# Antibody Fv variants against exodeoxyribonuclease 7 small subunit

The target was the exodeoxyribonuclease 7 small subunit from Planococcaceae: MANEKQTFQTSINELEEIVQVLETGEVPLEDAIEMYKKGMKLSKFCHDQLTKAEEQLVSIMDDSGKEKPFEPTGEEGNKQ

The starting Fv, numbered sequentially along each chain, was: VH: QVQLQESGPGLVKPSQTLSLTCSFSGFKFSGIVIRIGWIRQPSGKGLEWLAYINSKDNKAYNPSLKSRLTISKDTSKNQVSLKITSVTAADTAVYFCARLLTDTMHYWGQGTLVTVSS VL: DIQMTQSTSSLSASVGDRVTITCRASQRLNENVAWYQQKPGKAVKLLIYYGDILGSGVPSRFSGSGSGTDYTLTISSLQQEDFATYFCQQDFSLPLTFGQGTKLEIK

Here is the predicted structure of the unmutated complex.
């Protein structure tokens, strides 16, 4: 599959490597700082994707006869 | 400190294969997020991304040129190479290699001019 | 392919000016924009990545902002060494694509 846009899977794979590299300390400080900064942005993206998925799951579970408000967050995780 | 140096033929005749080599130092080429890529710039024009490769041999190519591009690595020499087949005058450009962190070019070489002319 | 458009190809300014360079994407991005500085005879330099993160060693007078399709690079107080050509780049999807550049010249 071509990696044509930022997705949850591509972001989690990249984040996992960034975390592993930072934990081992095998990179120069400047690279570590840049990896840390990138990791923060990837972590936020992944978190927002999981929040969107959780909200969709809650809505599905509640439609059996009682609706709860589904409040959309800002940027939806489907948008990459 | 991270350094990258491009080397290439300077002049290539039409229909031939253009071969470029990026020699790099100052970092460990490992994992999936550290990548070496190639970007070109025709005279007075913008930048065009061509390809990148990581140490695991995962590759990506610009689809507009994919049938003509081959990127490869030699980790023992700290080198990444790019070949472009069947060149025309449209391939005349300054060619840069860069060290990427994911998809952003954090460090660039100075570039090497390649002219395609008969 | 995502097109990145820098509508201004050339911009004149004086030392000390606040300068804003804009870049528009052909579709919405998730802050996946980088900014680069190019001077003749020198290696290209990363200034900003992921929309607003300052690259290593980059002076704090540079900042990035934007969301959706519209992104900006701002130089808060222009210095003599800032006269260069500036490119935006999206890294949201492949192929990676650049704007055509904005040349910043001495007024």
């Amino acid at each position: 599959m071509a990696n044509e846009k930022q997705t949850f899977q591509t972001s989690i794979n990249e984040l996992e490597e960034i975390v592993q590299v930072l934990e081992t300390g095998e990179v120069p400080l400047e690279d570590a700082i840049e990896m840390y900064k990138k990791g923060m942005k990837l972590s936020k993206f992944c978190h927002d994707q999981l929040t969107k998925a959780e909200e969709q799951l809650v809505s599905i579970m509640d439609d059996s006869g009682k609706e709860k408000p589904f409040e959309p967050t800002g940027e939806e995780g489907n948008k990459q | 400190q991270v350094q990258l140096q491009e080397s290439g033929p300077g002049l290539v005749k039409p229909s031939q294969t253009l071969s470029l080599t990026c020699s790099f130092s100052g970092f460990k080429f490992s994992g999936i997020v550290i990548r070496i890529g190639w970007i070109r710039q025709p005279s007075g024009k913008g930048l065009e991304w061509l390809a990148y490769i990581n140490s695991k041999d995962n590759k990506a190519y610009n689809p507009s040129l994919k049938s003509r591009l081959t990127i490869s690595k030699d980790t023992s020499k700290n080198q990444v190479s790019l070949k472009i087949t069947s060149v025309t005058a449209a391939d005349t450009a300054v060619y840069f290699c860069a060290r990427l962190l994911t998809d952003t070019m954090h460090y660039w070489g100075q570039g090497t001019l390649v002219t395609v002319s008969s | 392919d995502i097109q990145m458009t820098q509508s201004t190809s050339s911009l004149s300014a004086s030392v000390g000016d606040r300068v804003t360079i804009t870049c528009r994407a052909s579709q919405r991005l998730n802050e996946n924009v980088a900014w680069y500085q190019q001077k003749p005879g020198k290696a290209v330099k990363l200034l900003i990545y992921y929309g607003d993160i300052l690259g290593s060693g980059v002076p704090s007078r540079f900042s990035g902002s934007g969301s959706g399709t519209d992104y900006t690079l701002t130089i808060s107080s222009l210095q003599q060494e800032d006269f260069a050509t500036y490119f935006c780049q999206q890294d949201f999807s492949l192929p990676l694509t650049f704007g055509q550049g904005t040349k910043l010249e001495i007024k």

All structures and binding outcomes were computer predictions, not measurements.

## Heavy-chain I32S, I34R and H106M

Heavy-chain I32 touched target N13 and E17, while I34 and H106 lay against target M35 and E34, respectively. The mutant was predicted to bind far more weakly than the starting design and was discarded. It could not be placed reliably, leaving the cause unresolved.

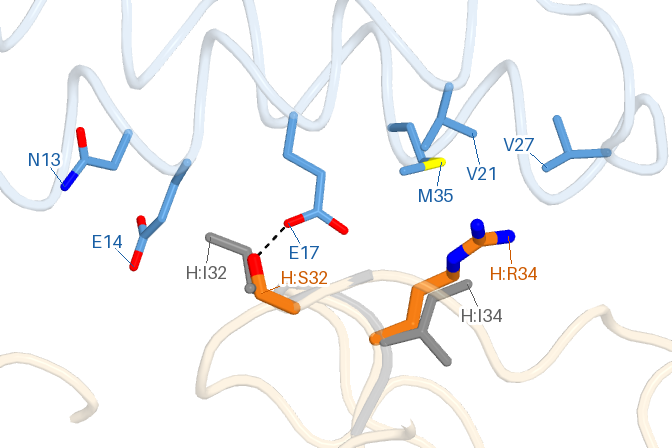
Heavy-chain I32S and I34R near target E17 and M35, with old side chains gray, new ones orange and target residues blue. Only one of the repeated predictions is pictured each time, with dashes for its possible hydrogen bonds; the text goes by what most predictions agree on, which may be fewer bonds.

## Light-chain S93K

S93, in CDR-L3, rested against target K5. With lysine there, predicted binding dropped, and the change was rejected. No dependable structure emerged, but repulsion between the two lysines was a plausible cause.

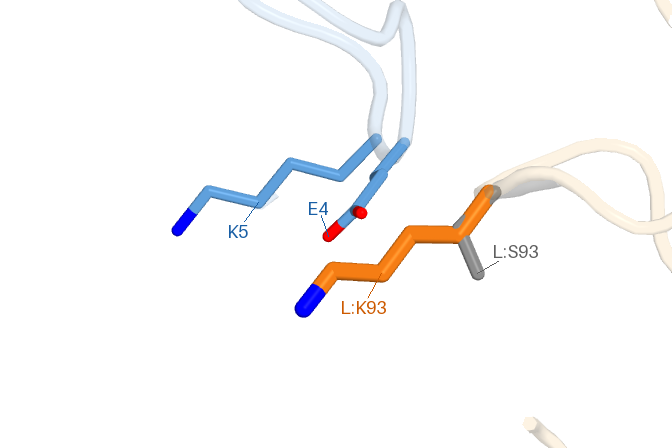
Light-chain S93K, overlaid on the earlier pose, beside target E4 and K5.

## Heavy-chain Y107W and light-chain D52T

Heavy-chain Y107 hydrogen-bonded to target E30, and light-chain D52 formed a salt bridge with target K41. The changes were flagged as possibly neutral for predicted affinity and were not kept. W107 leaned on target E34, while T52 made no lasting contact. The bridge was perhaps dispensable, or offset by new packing.

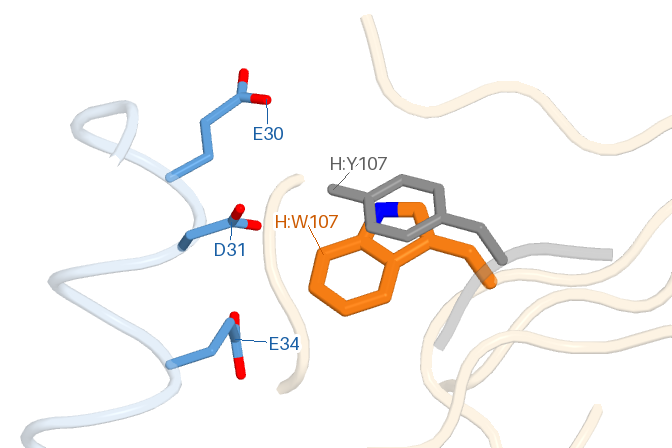
Heavy-chain Y107W near target E30, D31 and E34.

## Heavy-chain I32Y with light-chain N30R and N32Y

Heavy-chain I32 contacted target N13 and E17; light-chain N30 touched target F45, and N32 grazed target Q6. The mutant complex was expected to form about as readily, so the starting design stayed. Light-chain R30 and Y32 hydrogen-bonded to target S11 and E14, respectively, but the shifted binder lost the salt bridge from heavy-chain R35 to E14. Gains and losses may have cancelled.

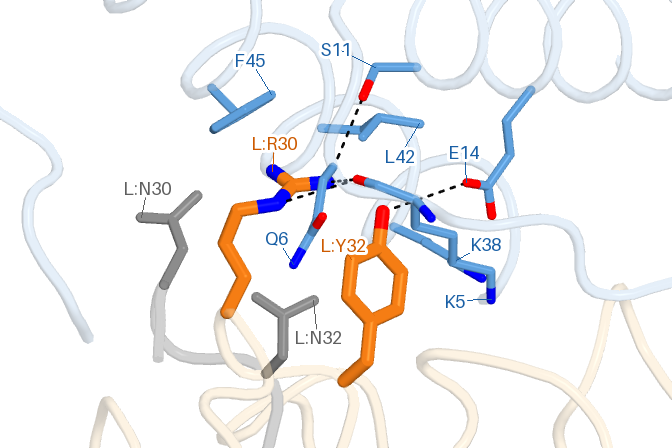
Light-chain N30R and N32Y near target K5, S11, E14 and F45.

## Heavy-chain I32N and light-chain I53W

Heavy-chain I32 lay against target N13 and E17, and light-chain I53 against target K37 and K41. Replacing both was predicted to be a major setback, and neither change was kept. No reliable arrangement emerged to show which was responsible.

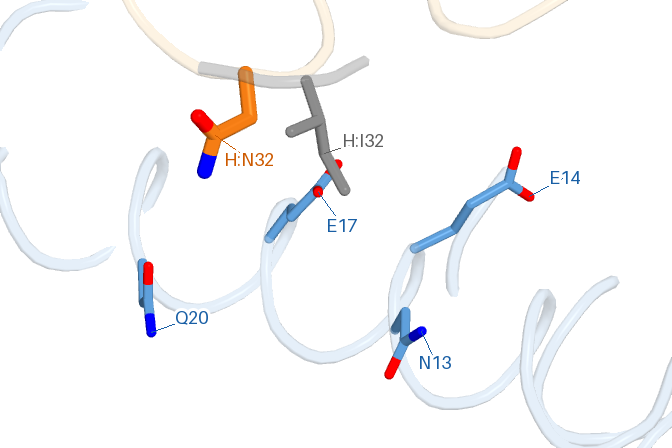
Heavy-chain I32N near target N13 and E17.

## Heavy-chain G26E and light-chain L54T

Heavy-chain G26 skimmed target P28, and light-chain L54 made a backbone hydrogen bond with target K37. The modelled complex appeared about as stable as before, and the changes were dropped. T54 retained the bond, probably because it did not depend on that side chain.

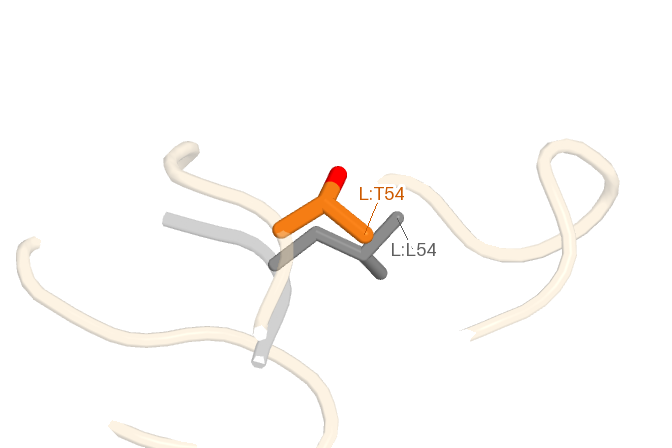
Light-chain L54T, with no target residue close enough to draw.

## Heavy-chain I32S and T102S

I32, in CDR-H1, touched target N13 and E17; T102, in CDR-H3, touched target E14 and hydrogen-bonded to target K38. This mutant was predicted to be a far stronger binder and became the best design so far. S32 still met E17, and S102 hydrogen-bonded to E14. The binder shifted, losing the heavy-chain R35 salt bridge, while light-chain Y50 gained packing against K38 and a backbone hydrogen bond with target K41. Small hydroxyl side chains may have suited this acidic patch, though neither change was tested alone.

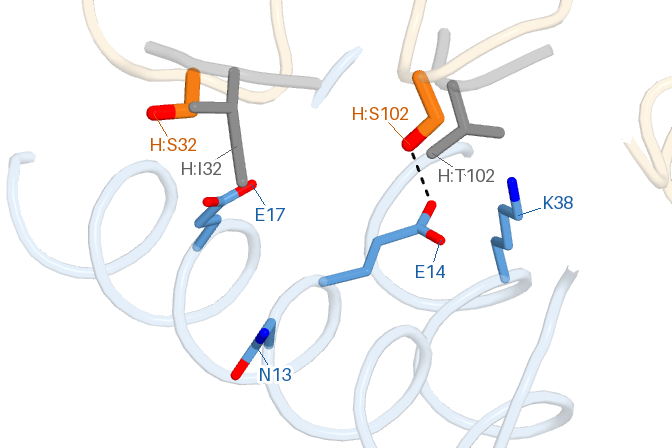
Heavy-chain I32S and T102S near target E14, E17 and K38.

## Heavy-chain L101Y

L101, in CDR-H3, rested on target M35. Predicted binding fell steeply with tyrosine, so leucine stayed. Y101 reached target I18, M35 and K38, but heavy-chain H106 lost its packing against target E34. Despite its wider reach, the ring was probably too bulky or polar here.

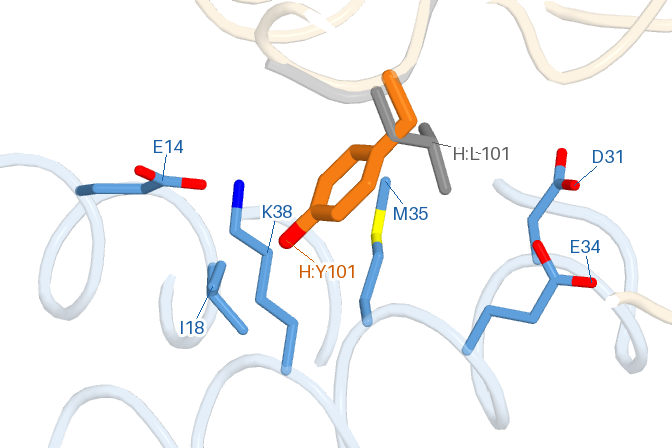
Heavy-chain L101Y among target I18, M35 and K38.

## Heavy-chain V33W and S102D with light-chain Q27Y

Heavy-chain V33 touched target E17 and I18, heavy-chain S102 bonded to target E14, and light-chain Q27 grazed target K5. The mutant was flagged for a large predicted affinity loss and discarded. W33 extended to target M35 and K38, and the binder shifted. D102 paired with K38 but sat near the like-charged E14, so repulsion and crowding may both have contributed.

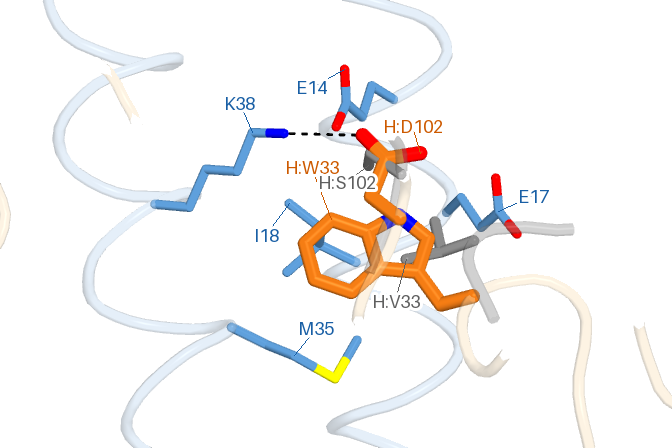
Heavy-chain V33W and S102D near target E14, M35 and K38.

## Light-chain E31R

E31, in CDR-L1, formed a salt bridge with target K41. With arginine, the complex was expected to form less readily, so glutamate stayed. The binder moved and R31 lay near K41, suggesting that attraction had become repulsion.

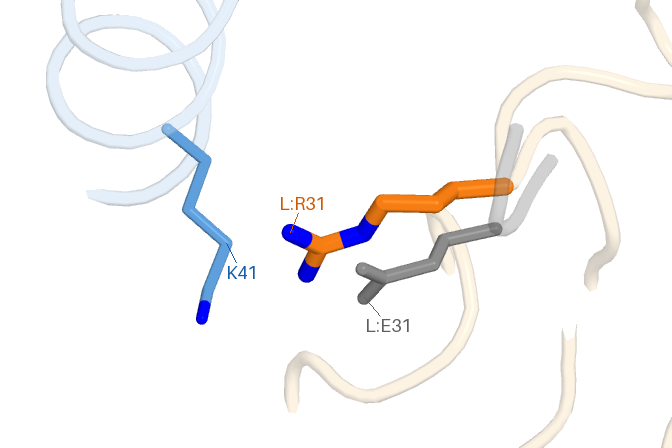
Light-chain E31R beside target K41.

## Heavy-chain Y52M and L101Y

Heavy-chain Y52 had no consistent partner, whereas L101 touched target M35. The pair was predicted to be a severe setback and was rejected. M52 only brushed target A2, and Y101 again met target I18, M35 and K38. Given its effect alone, L101Y was the likelier cause.

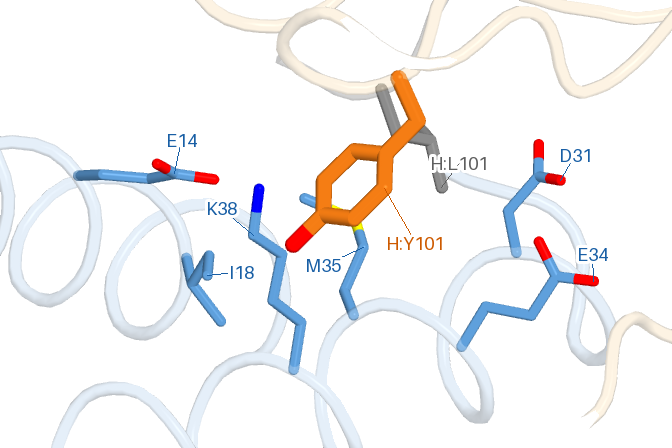
Heavy-chain L101Y near target I18, M35 and K38.

## Heavy-chain V33D with light-chain E31Y and N32S

Heavy-chain V33 touched target E17 and I18, light-chain E31 paired with target K41, and light-chain N32 hydrogen-bonded to target Q6. The modelled complex appeared far less stable than the best design so far, which stood. Its geometry was uncertain, but adding an acid beside E17 and removing a salt bridge could both have hurt.

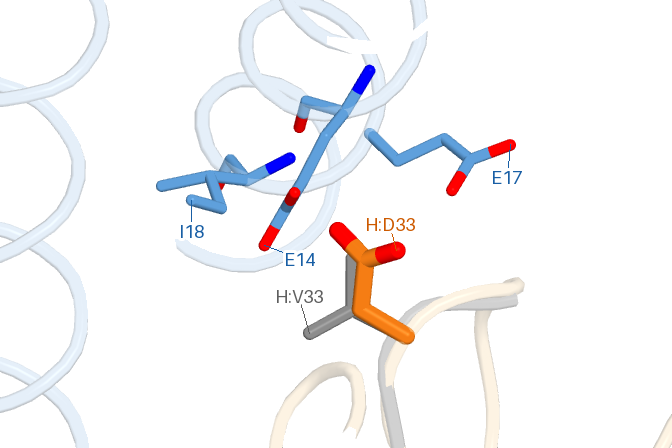
Heavy-chain V33D, overlaid on the earlier pose, near target E14, E17 and I18.

## Light-chain D91W, F92L and S93N

In CDR-L3, D91 grazed target K38, F92 and S93 touched target K5, and F92 also shared a backbone hydrogen bond with target Q6. The mutant was predicted to be a much weaker binder and was discarded. Without a trustworthy structure, no single change could be blamed.

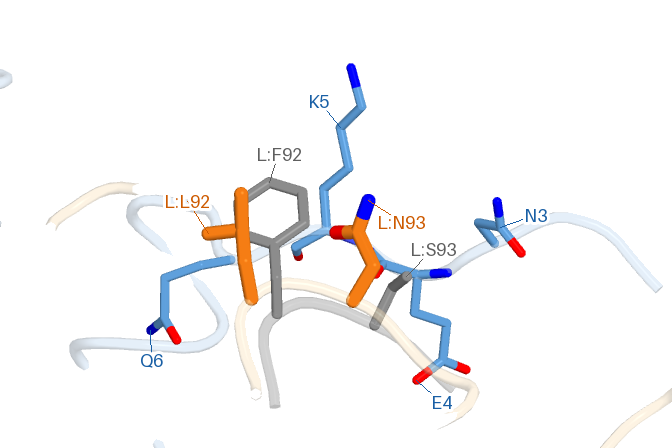
Light-chain F92L and S93N near target K5 and Q6.

## Heavy-chain N58W and S102Y with light-chain Y49W

Heavy-chain N58 skimmed target M1, heavy-chain S102 bonded to target E14, and light-chain framework residue Y49 bonded to the backbone of target E34. Predicted binding declined, and the changes were dropped. In the shifted complex, W58 had no steady partner, Y102 bonded to target E17 instead, and W49 contacted target E34 and K38. These contacts did not clearly explain the loss.

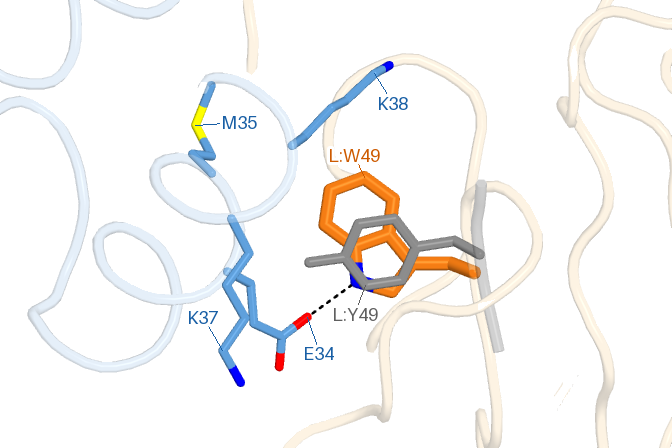
Light-chain Y49W near target E34 and K38.

## Heavy-chain S30P

S30, in CDR-H1, scarcely reached target V21. Proline was flagged for a predicted affinity gain and carried forward. P30 packed against V21, although heavy-chain S32 lost its packing with target E17. The nonpolar contact, and perhaps a stiffer loop, could explain the gain.

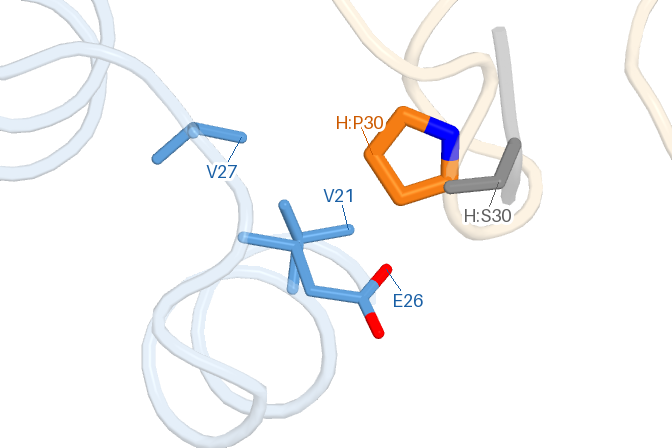
Heavy-chain S30P near target V21, E26 and V27.

## Light-chain I53D

I53, in CDR-L2, lay against target K37, K38 and K41. With aspartate, the complex was expected to form far less readily, so isoleucine stayed. D53 touched only K37, and light-chain Y50 lost contact with target L42. Covering the lysines' hydrocarbon stems apparently mattered more here than complementing their charge.

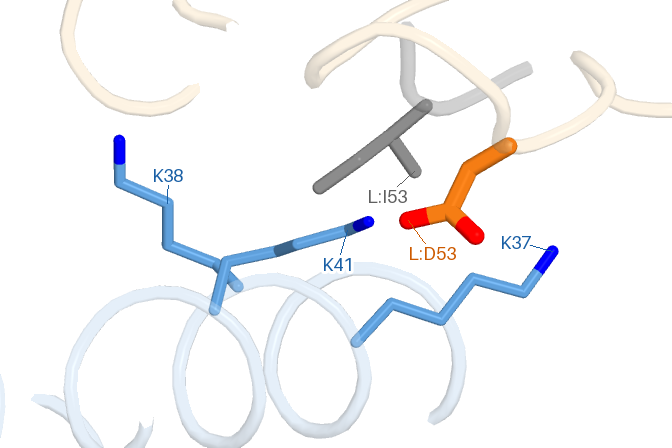
Light-chain I53D among target K37, K38 and K41.

## Heavy-chain K28Y and L101I with light-chain G55K

Heavy-chain K28 grazed target E26, heavy-chain L101 touched target M35 and K38, and light-chain G55 skimmed target E34. The combination was predicted to be an improvement and was kept. Y28 packed against E26, and I101 against target D31 and M35, while K55 remained peripheral. Light-chain Y49 and S56 gained hydrogen bonds to E34. Both packing and bonding may have helped, but no change was isolated.

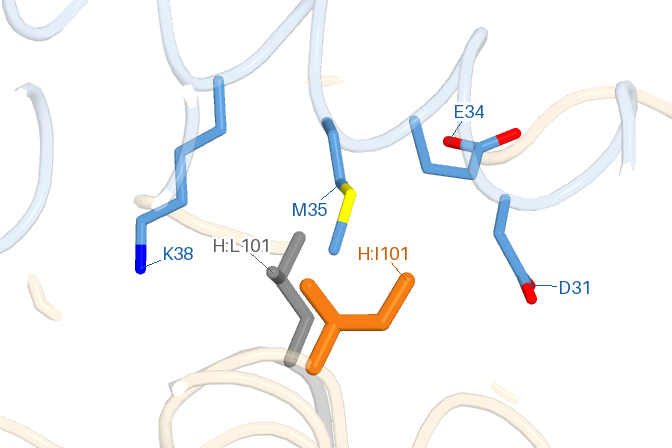
Heavy-chain L101I near target D31, M35 and K38.

## Heavy-chain S102Y with light-chain N30F and S56K

Heavy-chain S102 bonded to target E14, light-chain N30 touched target T7 and F45, and light-chain S56 bonded to target E34 and K37. The modelled complex appeared far less stable, and the mutant was rejected. Y102 merely rested on E14, F30 left F45 for target N3 and E4, and K56 kept only the backbone bond to E34. Losing the serines' side-chain hydrogen bonds probably contributed.

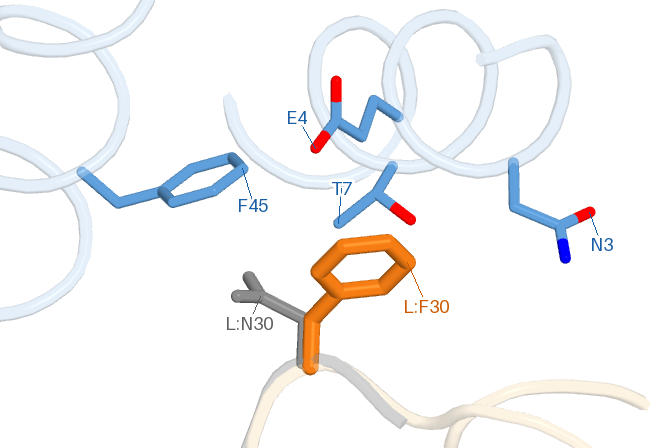
Light-chain N30F near target N3, E4, T7 and F45.

## The final design and what the predictions favored

The best design overall carried heavy-chain K28Y, S30P, I32S, L101I and T102S with light-chain G55K, and was predicted to bind far more strongly than the start.

Its sequence was: VH: QVQLQESGPGLVKPSQTLSLTCSFSGFYFPGSVIRIGWIRQPSGKGLEWLAYINSKDNKAYNPSLKSRLTISKDTSKNQVSLKITSVTAADTAVYFCARLISDTMHYWGQGTLVTVSS VL: DIQMTQSTSSLSASVGDRVTITCRASQRLNENVAWYQQKPGKAVKLLIYYGDILKSGVPSRFSGSGSGTDYTLTISSLQQEDFATYFCQQDFSLPLTFGQGTKLEIK

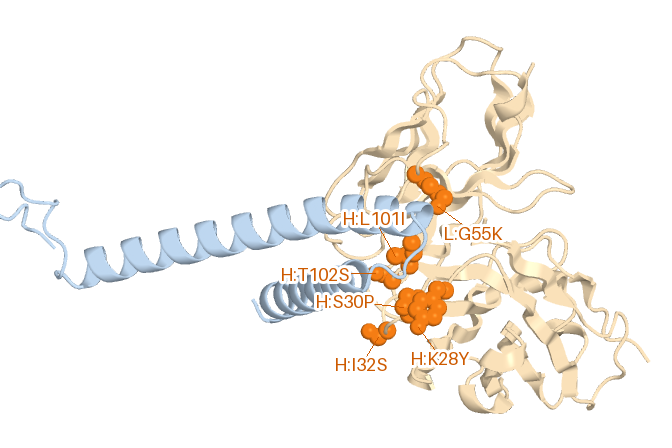
The final complex, with the target pale blue, the binder pale orange and side chains differing from the start as orange spheres.

On the heavy chain, the predictions favored serines at 32 and 102, introduced together, to hydrogen-bond with target E17 and E14. They also favored aliphatic residues at 34 and 101 against target M35, and proline at 30, although its packing on target V21 was not evident in the final complex. Heavy-chain Y28 covered target E26, and R99 paired with target D31.

On the light chain, they favored nonpolar packing by Y50 and I53 along the target's lysine-rich stretch, an acid at 31 facing target K41, and hydroxyls at 49 and 56 bonding to target E34.

The predictions disfavored tyrosine at heavy-chain 101, aspartate at light-chain 53, and positive charge at light-chain 31 or 93. Mutants with tyrosine or aspartate at heavy-chain 102 also fared worse, though always alongside other changes.